The target is a SAM-dependent methyltransferase from Eubacteriales.

Target sequence: MSDLEQKFLQEVTNKAAEAKLICGWDGAHFLAFLQKRGPARAMAEQARRGAVSEAFDRLAAKGRLDLSPEAVASKNDYADLFDDEAVNFFLEVLCEKGYFTAG

Starting minibinder sequence: MTKEEFLKMMENAKPLKVTKKVAEKLIEAAYKNNPGNKDLIVILSLKDDKAYLGIAIKGEPSLRAFFDGKEYKEELKKLAEKLKEKYQNQ

This is the structural model for those sequences.
């Protein structure tokens, strides 16, 4: 796993812990999936299926989509991990919920 | 953020390649989520038939993107100005 992938996984792990406190989402299975497949492949596969993470709608309802893996994956910091199709999917679903990623 | 600062930022970080549709949604979302916020900066700049989109708040870059915008650059500039007037000028 690359240094950039490890950084992504750590950030999503930290935010999943906060998401659990806010909306009860247990991210353990999702995090295991990221680690088993590698974040780049796992997120790209999810995007190709048009699927959002399990917590997505719950985080949207709480106004905390900043905690979602989609929001993290759409940051410029991680542009080298994800292909254009995946990033465009993440940005589109976030915008449809009224979210804007601001740093 | 000035145009020169935006272009320098693009040199130092990999911008996201987005579709025109997503670029429009990003501009709209930025203004709608920051009503009356004078620290919100949205810049569109054309270089080599690509439209570069920069969005920053309080001088910190929040998003850097580009799209193939030669045919649509003027339409997107009009959209950005319209949304700026609607949301940023209160």
């Amino acid at each position: 796993m690359s240094d950039l992938e490890q950084k992504f996984l750590q950030e999503v792990t930290n935010k999943a812990a906060e998401a659990k406190l806010i909306c009860g989402w247990d991210g353990a299975h999702f995090l295991a999936f990221l680690q088993k497949r590698g974040p780049a492949r796992a997120m790209a596969e999810q995007a190709r299926r048009g699927a959002v993470s399990e917590a997505f709608d719950r985080l949207a309802a709480k106004g905390r989509l900043d905690l979602s893996p989609e929001a993290v994956a759409s940051k410029n910091d991680y542009a080298d991990l994800f292909d254009d199709e995946a990033v465009n999917f993440f940005l589109e679903v976030l915008c449809e919920k009224g979210y804007f990623t601001a740093g | 953020m000035t145009k020169e600062e935006f272009l320098k930022m693009m040199e130092n970080a990999k911008p996201l390649k987005v579709t025109k549709k997503v670029a429009e949604k990003l501009i709209e979302a930025a203004y709608k989520n920051n009503p009356g916020n004078k620290d919100l900066i949205v810049i569109l700049s054309l270089k080599d038939d690509k439209a570069y989109l920069g969005i920053a708040i309080k001088g910190e870059p929040s998003l850097r993107a580009f799209f193939d915008g030669k045919e649509y650059k003027e339409e997107l500039k009009k959209l950005a100005e319209k949304l700026k007037e609607k949301y940023q000028n209160q």

Every structure and every effect on binding described here was computed, not measured in an experiment.

The first mutant, A30Y, was predicted to destabilize the complex. In the binder's second helix, A30 had rested against target F100. The tyrosine found no lasting contact, the binder shifted, and its K25 lost a salt bridge to target E92. There was probably too little room for an aromatic ring where a methyl group had fitted. The starting design remained the incumbent, the best design so far.

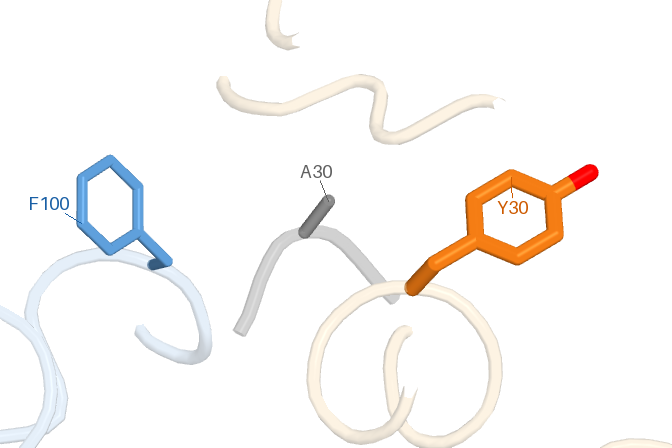
A30Y beside target F100, with the old side chain in gray, the new one in orange and the target in blue. Throughout, dashed lines are the polar contacts of just the one model drawn; a bond that most other predictions lack is treated as absent in the text.

L16K/I55F also lowered the predicted stability of the complex. The binder's loop residue L16 had touched target N76, A79 and V87, of which lysine kept only V87. In the second strand, phenylalanine at 55 met target F100 as isoleucine had. Elsewhere, binder R64 lost its backbone hydrogen bond to target N76. Placing a charge on a largely nonpolar patch is a plausible cause, though the mutations were not tested separately. Both were dropped.

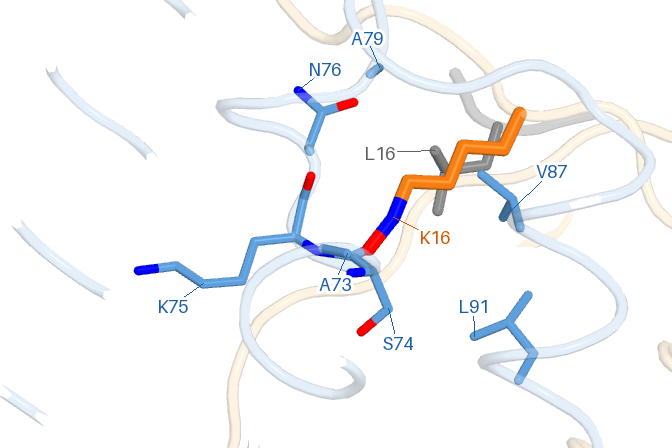
L16K among target residues including N76, A79, V87 and L91.

A29S/R64K was predicted to stabilize the complex and became the incumbent. Serine at 29, in the second helix, preserved alanine's contact with target C95. Lysine at 64, in the third strand, kept the backbone hydrogen bond to target N76 but no longer leaned against that residue. Serine offers a hydroxyl with little extra bulk, which may suit the nearby target backbone, but these contacts did not reveal which mutation helped.

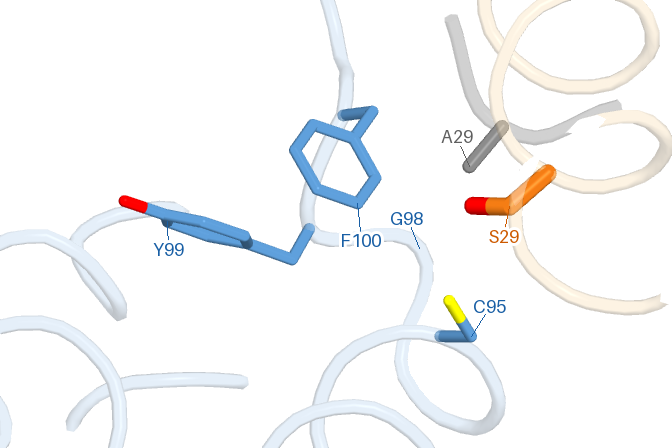
A29S with target C95, G98, Y99 and F100.

With K21S, the predicted stability of the complex was essentially unchanged. K21, in the binder's second helix, had formed a salt bridge with target E92, whereas serine had no persistent partner. The bridge from binder K25 to target E96 disappeared too. Charge pairs exposed to water often contribute little, which may explain the tolerance. The incumbent kept its lysine.

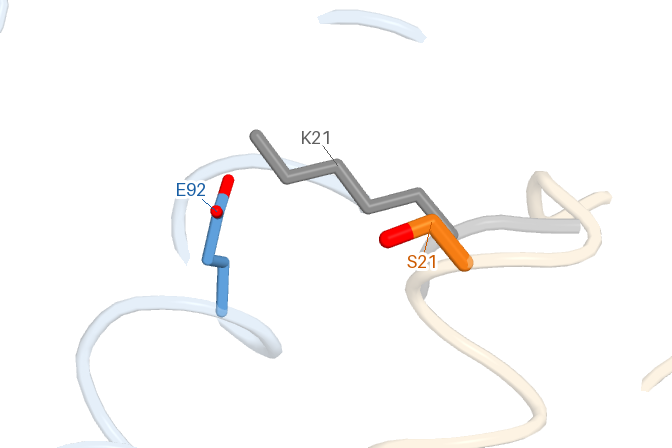
K21S next to target E92.

The mutation L16V was predicted to destabilize the complex. Leucine had reached from the binder's loop to target A79 and V87. Valine held on to V87 but exchanged A79 for the charged D84. Since both side chains are hydrophobic, the result suggests that leucine's length and shape mattered for covering this patch. L16 stayed.

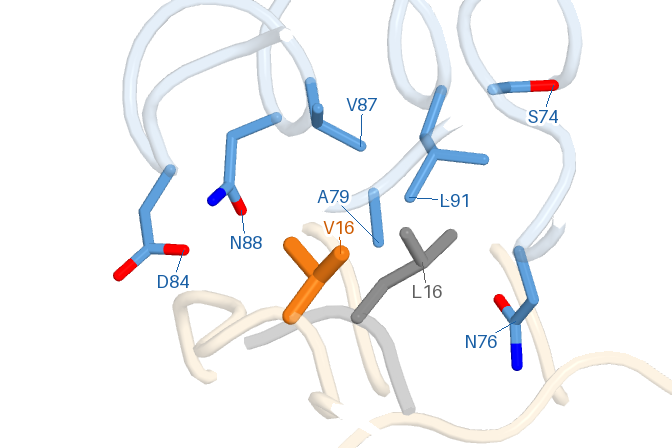
L16V with nearby target residues including A79, D84 and V87.

A13L, in the same loop, made for a more stable complex in the prediction. Alanine had only grazed target N76, while leucine settled against it. Although asparagine is polar, it still offers a surface for close contact, and the longer side chain probably filled a gap beside it. A13L joined A29S/R64K in the incumbent.

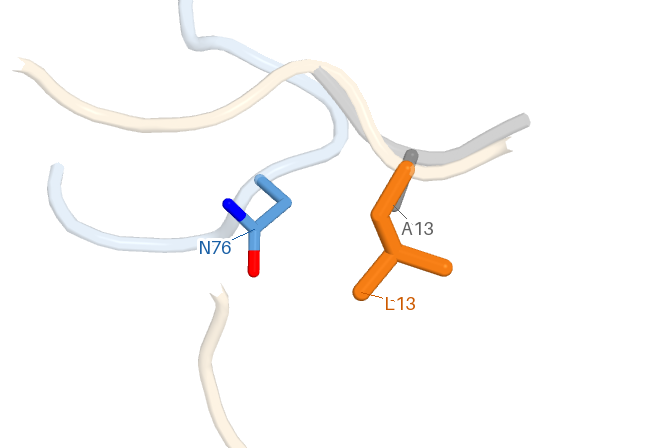
A13L alongside target N76.

V18I/S29Q was predicted to destabilize the complex severely. At loop position 18, either side chain only brushed target N88 and L91. In the incumbent, binder S29 touched target C95 and hydrogen-bonded to the backbone of Y99. Glutamine extended that bonding to the backbones of target C95 and F100, but binder L26, N33 and S62 lost their close fit with target L91, G98 and F100, respectively. The added bonds may have come at the expense of the surrounding fit. Neither mutation was kept.

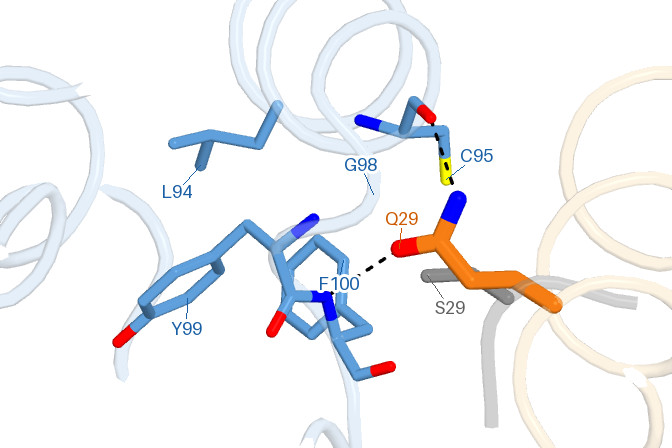
S29Q, from the V18I/S29Q mutant, with target L94, C95, G98, Y99 and F100.

For K17Y/N33L, the prediction was again a large destabilization. Tyrosine at loop position 17 made backbone hydrogen bonds to target D84 and N88. In the second helix, leucine at 33 gave up asparagine's hydrogen bond to the backbone of target G98 and lay against T101 and A102 instead. The binder moved, pulling its L13 off target N76 and breaking the bonds from its K14 to target N76 and D80. That loosened loop may account for the result, although either mutation could have caused it. The incumbent stood.

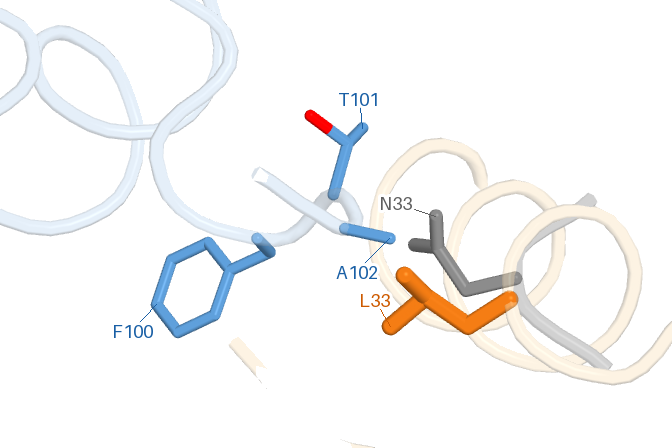
N33L near target F100, T101 and A102, with the old binder superimposed on the new pose.

The complex was predicted to be far less stable with K17L/P61V, which was discarded. Locally, little changed: leucine kept lysine's contact with target D84 and the backbone hydrogen bond to target N88, while valine in the third strand lost only proline's faint touch on target G103. Farther away, binder K14 and K64 lost their backbone hydrogen bonds to target N76, and binder K25 its salt bridge to target E92. The damage thus appeared indirect and could not be assigned to either mutation.

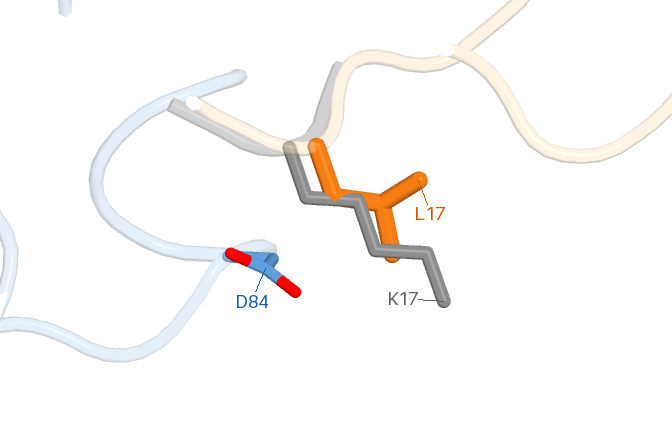
K17L beside target D84.

K14A/L63M was predicted to destabilize the complex. Alanine at loop position 14 retained the backbone hydrogen bond to target N76, but lost lysine's contact with target A79 and its salt bridge to D80. In the third strand, L63 had sat against target F100, whereas methionine only skimmed that ring and other nearby residues. Losing either the charge pair or the snug hydrophobic contact could have been costly, and the incumbent retained K14 and L63.

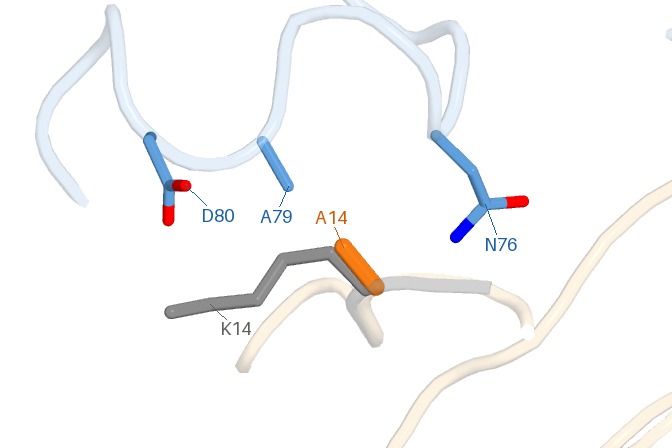
K14A with target N76, A79 and D80.

On its own, S29Q destabilized the modelled complex and was not adopted. Glutamine touched target C95 and G98, but hydrogen-bonded to the backbone of C95 in place of Y99. Binder N33 and S62 again lost their fit against target G98 and F100, suggesting that a long side chain at 29 disturbed its surroundings. The penalty was smaller than for V18I/S29Q, so V18I probably added to the harm in that pair.

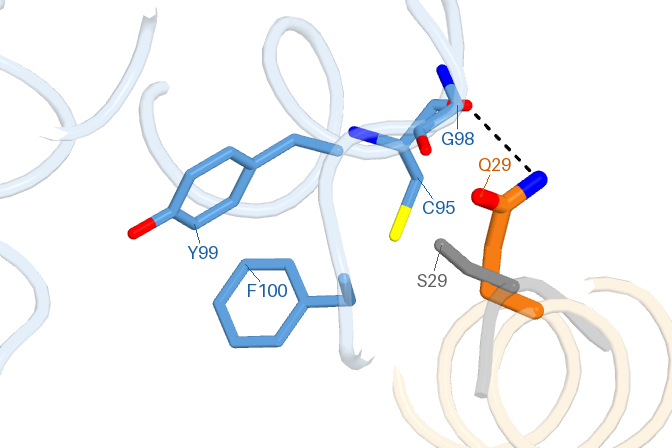
The single mutation S29Q with target C95, G98, Y99 and F100.

T19Y was predicted to destabilize the complex greatly. In the binder's loop, T19 had made a backbone hydrogen bond to target N88. The tyrosine mutant could not be placed reliably on the target, so its contacts are unknown. One possibility is that the bulky ring kept the loop from lying close enough to the target helix. Threonine was retained.

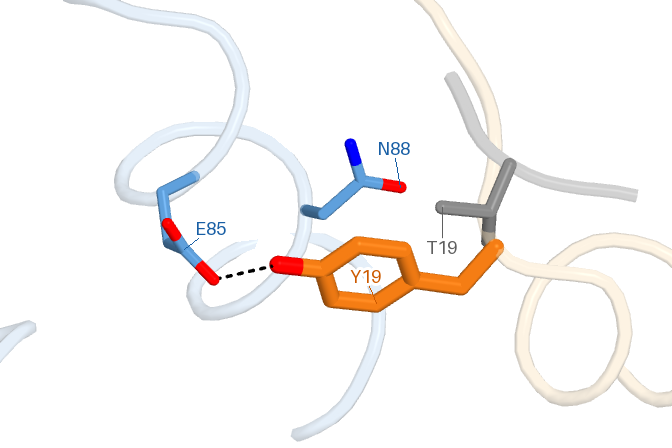
T19Y near target E85 and N88.

D39E/A51V was predicted to stabilize the complex, and both mutations entered the incumbent. Neither loop position 39 nor position 51 in the second strand made sustained contact with the target, before or after. The contacts therefore do not explain the gain, though an effect on the binder's own fold is conceivable.

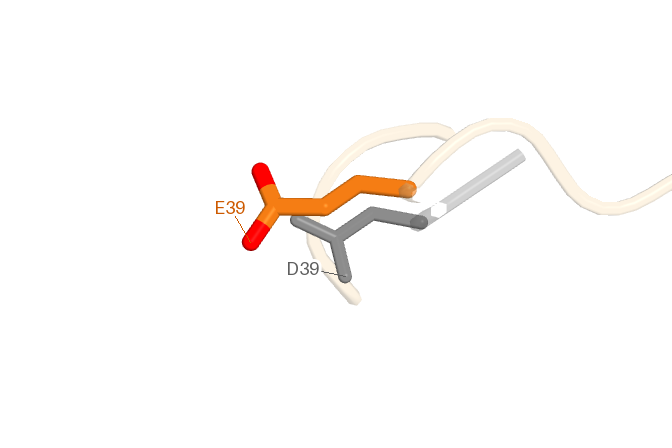
D39E, with no target residue close enough to be drawn.

A steep fall in predicted stability followed from N34I. In the incumbent, this loop asparagine hydrogen-bonded to the backbones of target F100 and A102 and lay against T101. Isoleucine, whose side chain cannot form hydrogen bonds, touched only F100, and binder S62 lost its own contact with that residue. The target's loop seemed to need a polar partner for its backbone here, and N34 stayed.

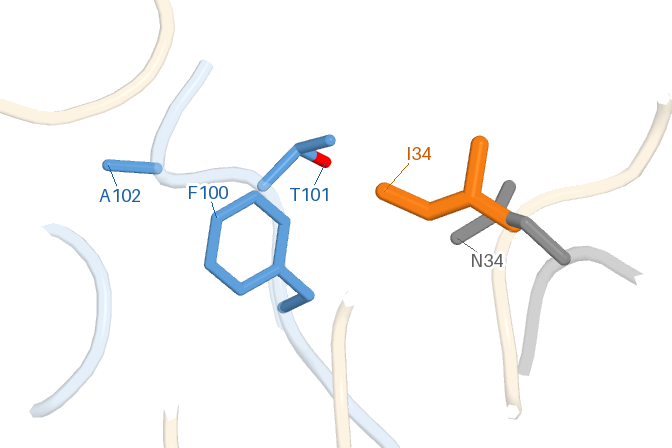
N34I with target F100, T101 and A102.

N37V was likewise predicted to destabilize the complex strongly and was set aside. The binder's loop asparagine had made only glancing contact with target A102, and valine made none that lasted. So small a change does not account for so large an effect. Asparagine can adopt backbone conformations that valine disfavors, so the loop's shape may have suffered.

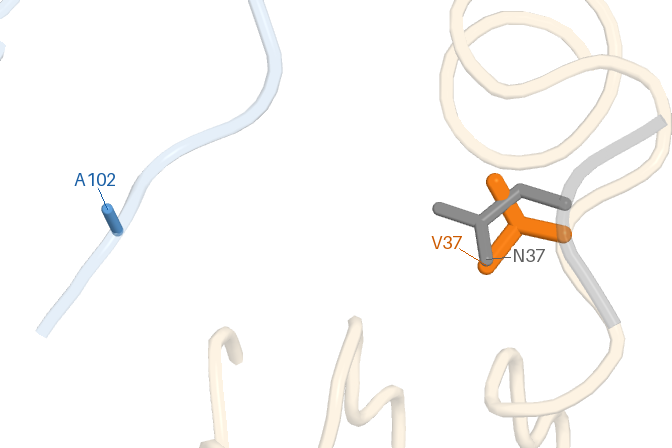
N37V near target A102.

I57L/P61K left the predicted stability about where it was. Leucine in the second strand kept the contact with target A102 and added F100. Lysine in the third strand reached target Y99 and hydrogen-bonded to its backbone and that of T101, where proline had had no regular partner. However, binder S29 lost its bond to target Y99, and binder S62 left target F100. Binder E60 gained a salt bridge to target K15 but also approached the like-charged E11. Gains and losses may have cancelled, and the incumbent was unchanged.

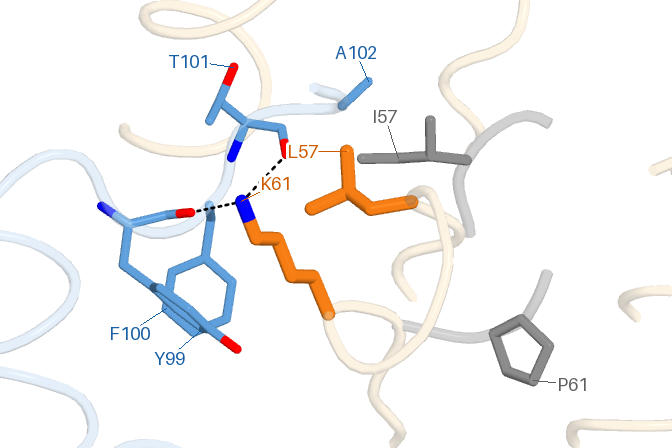
I57L and P61K with target Y99, F100, T101 and A102, with the old binder superimposed on the new pose.

N33Q was predicted neither to stabilize nor to destabilize the complex appreciably. The longer amide in the second helix stayed against target G98, added contact with F100, and moved its hydrogen bond from the backbone of target Y99 to that of G98. Meanwhile, binder S29 lost its hold on target C95 and Y99, and binder V18 on target N88. This looked like an even trade, and N33 was kept.

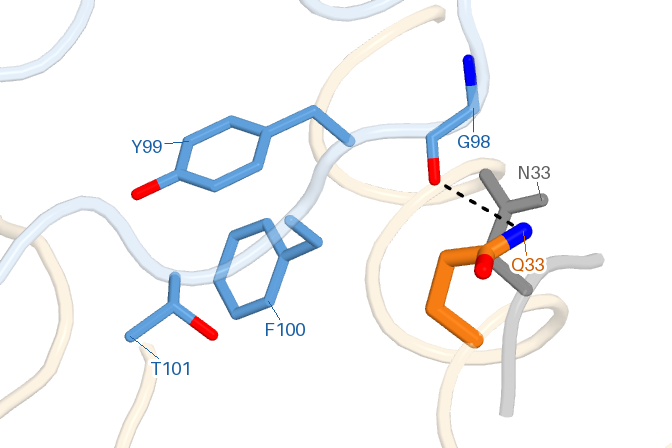
N33Q with target G98, Y99, F100 and T101.

The best design overall carried A13L/A29S/D39E/A51V/R64K. It was predicted to form a far more stable complex than the starting design, and its interface was modelled with confidence.

Final minibinder sequence: MTKEEFLKMMENLKPLKVTKKVAEKLIESAYKNNPGNKELIVILSLKDDKVYLGIAIKGEPSLKAFFDGKEYKEELKKLAEKLKEKYQNQ

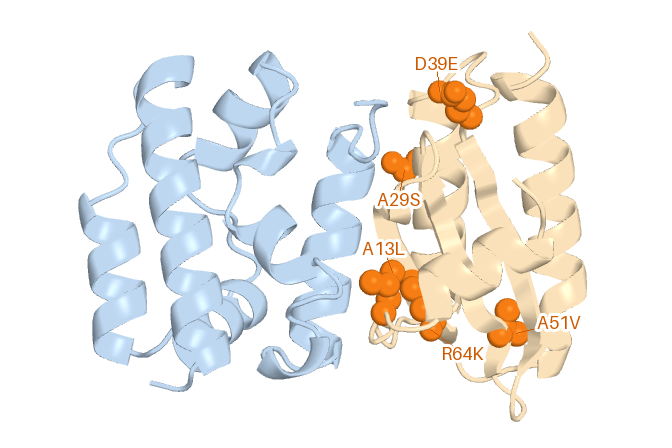
The whole final complex, with the target in pale blue, the binder in pale orange and the side chains that differ from the start as orange spheres.

Against this target, the predictions favor a binder loop that lies closely along the surface from target N76 to N88. Backbone hydrogen bonds run from binder K14 and the strand residue K64 to target N76, and from binder K17 and T19 to target N88. Around them, the preferred side chains are leucine at 13 against target N76 and leucine at 16 over target A79 and V87. Lysine at 14, paired with target D80, probably helps, although it was never changed alone.

Along the target's L91 and C95 and its loop from G98 to A102, the predictions favor a mix of hydrophobic contact and compact polar groups. Binder V22, L26, I57 and L63 supply the nonpolar surface, with L26 and L63 meeting target F100. Binder S29, N33 and N34 hydrogen-bond to the target's backbone. Small residues suit positions 29 and 30, either amide serves at 33, and asparagine is strongly preferred to isoleucine at 34. Binder K25 pairs with target E92 and E96, while the salt bridge from position 21 appears dispensable.

The predictions argue against tyrosine at 19 or 30, glutamine at 29, valine and possibly lysine at 16, and branched hydrophobic replacements for N34 or N37. They also favor E39 and V51 as a pair, despite their lack of steady target contact. Extra hydrogen bonds brought no predicted gain when neighboring contacts were lost, so the most promising mutations are those that add to the interface while preserving the fit around them.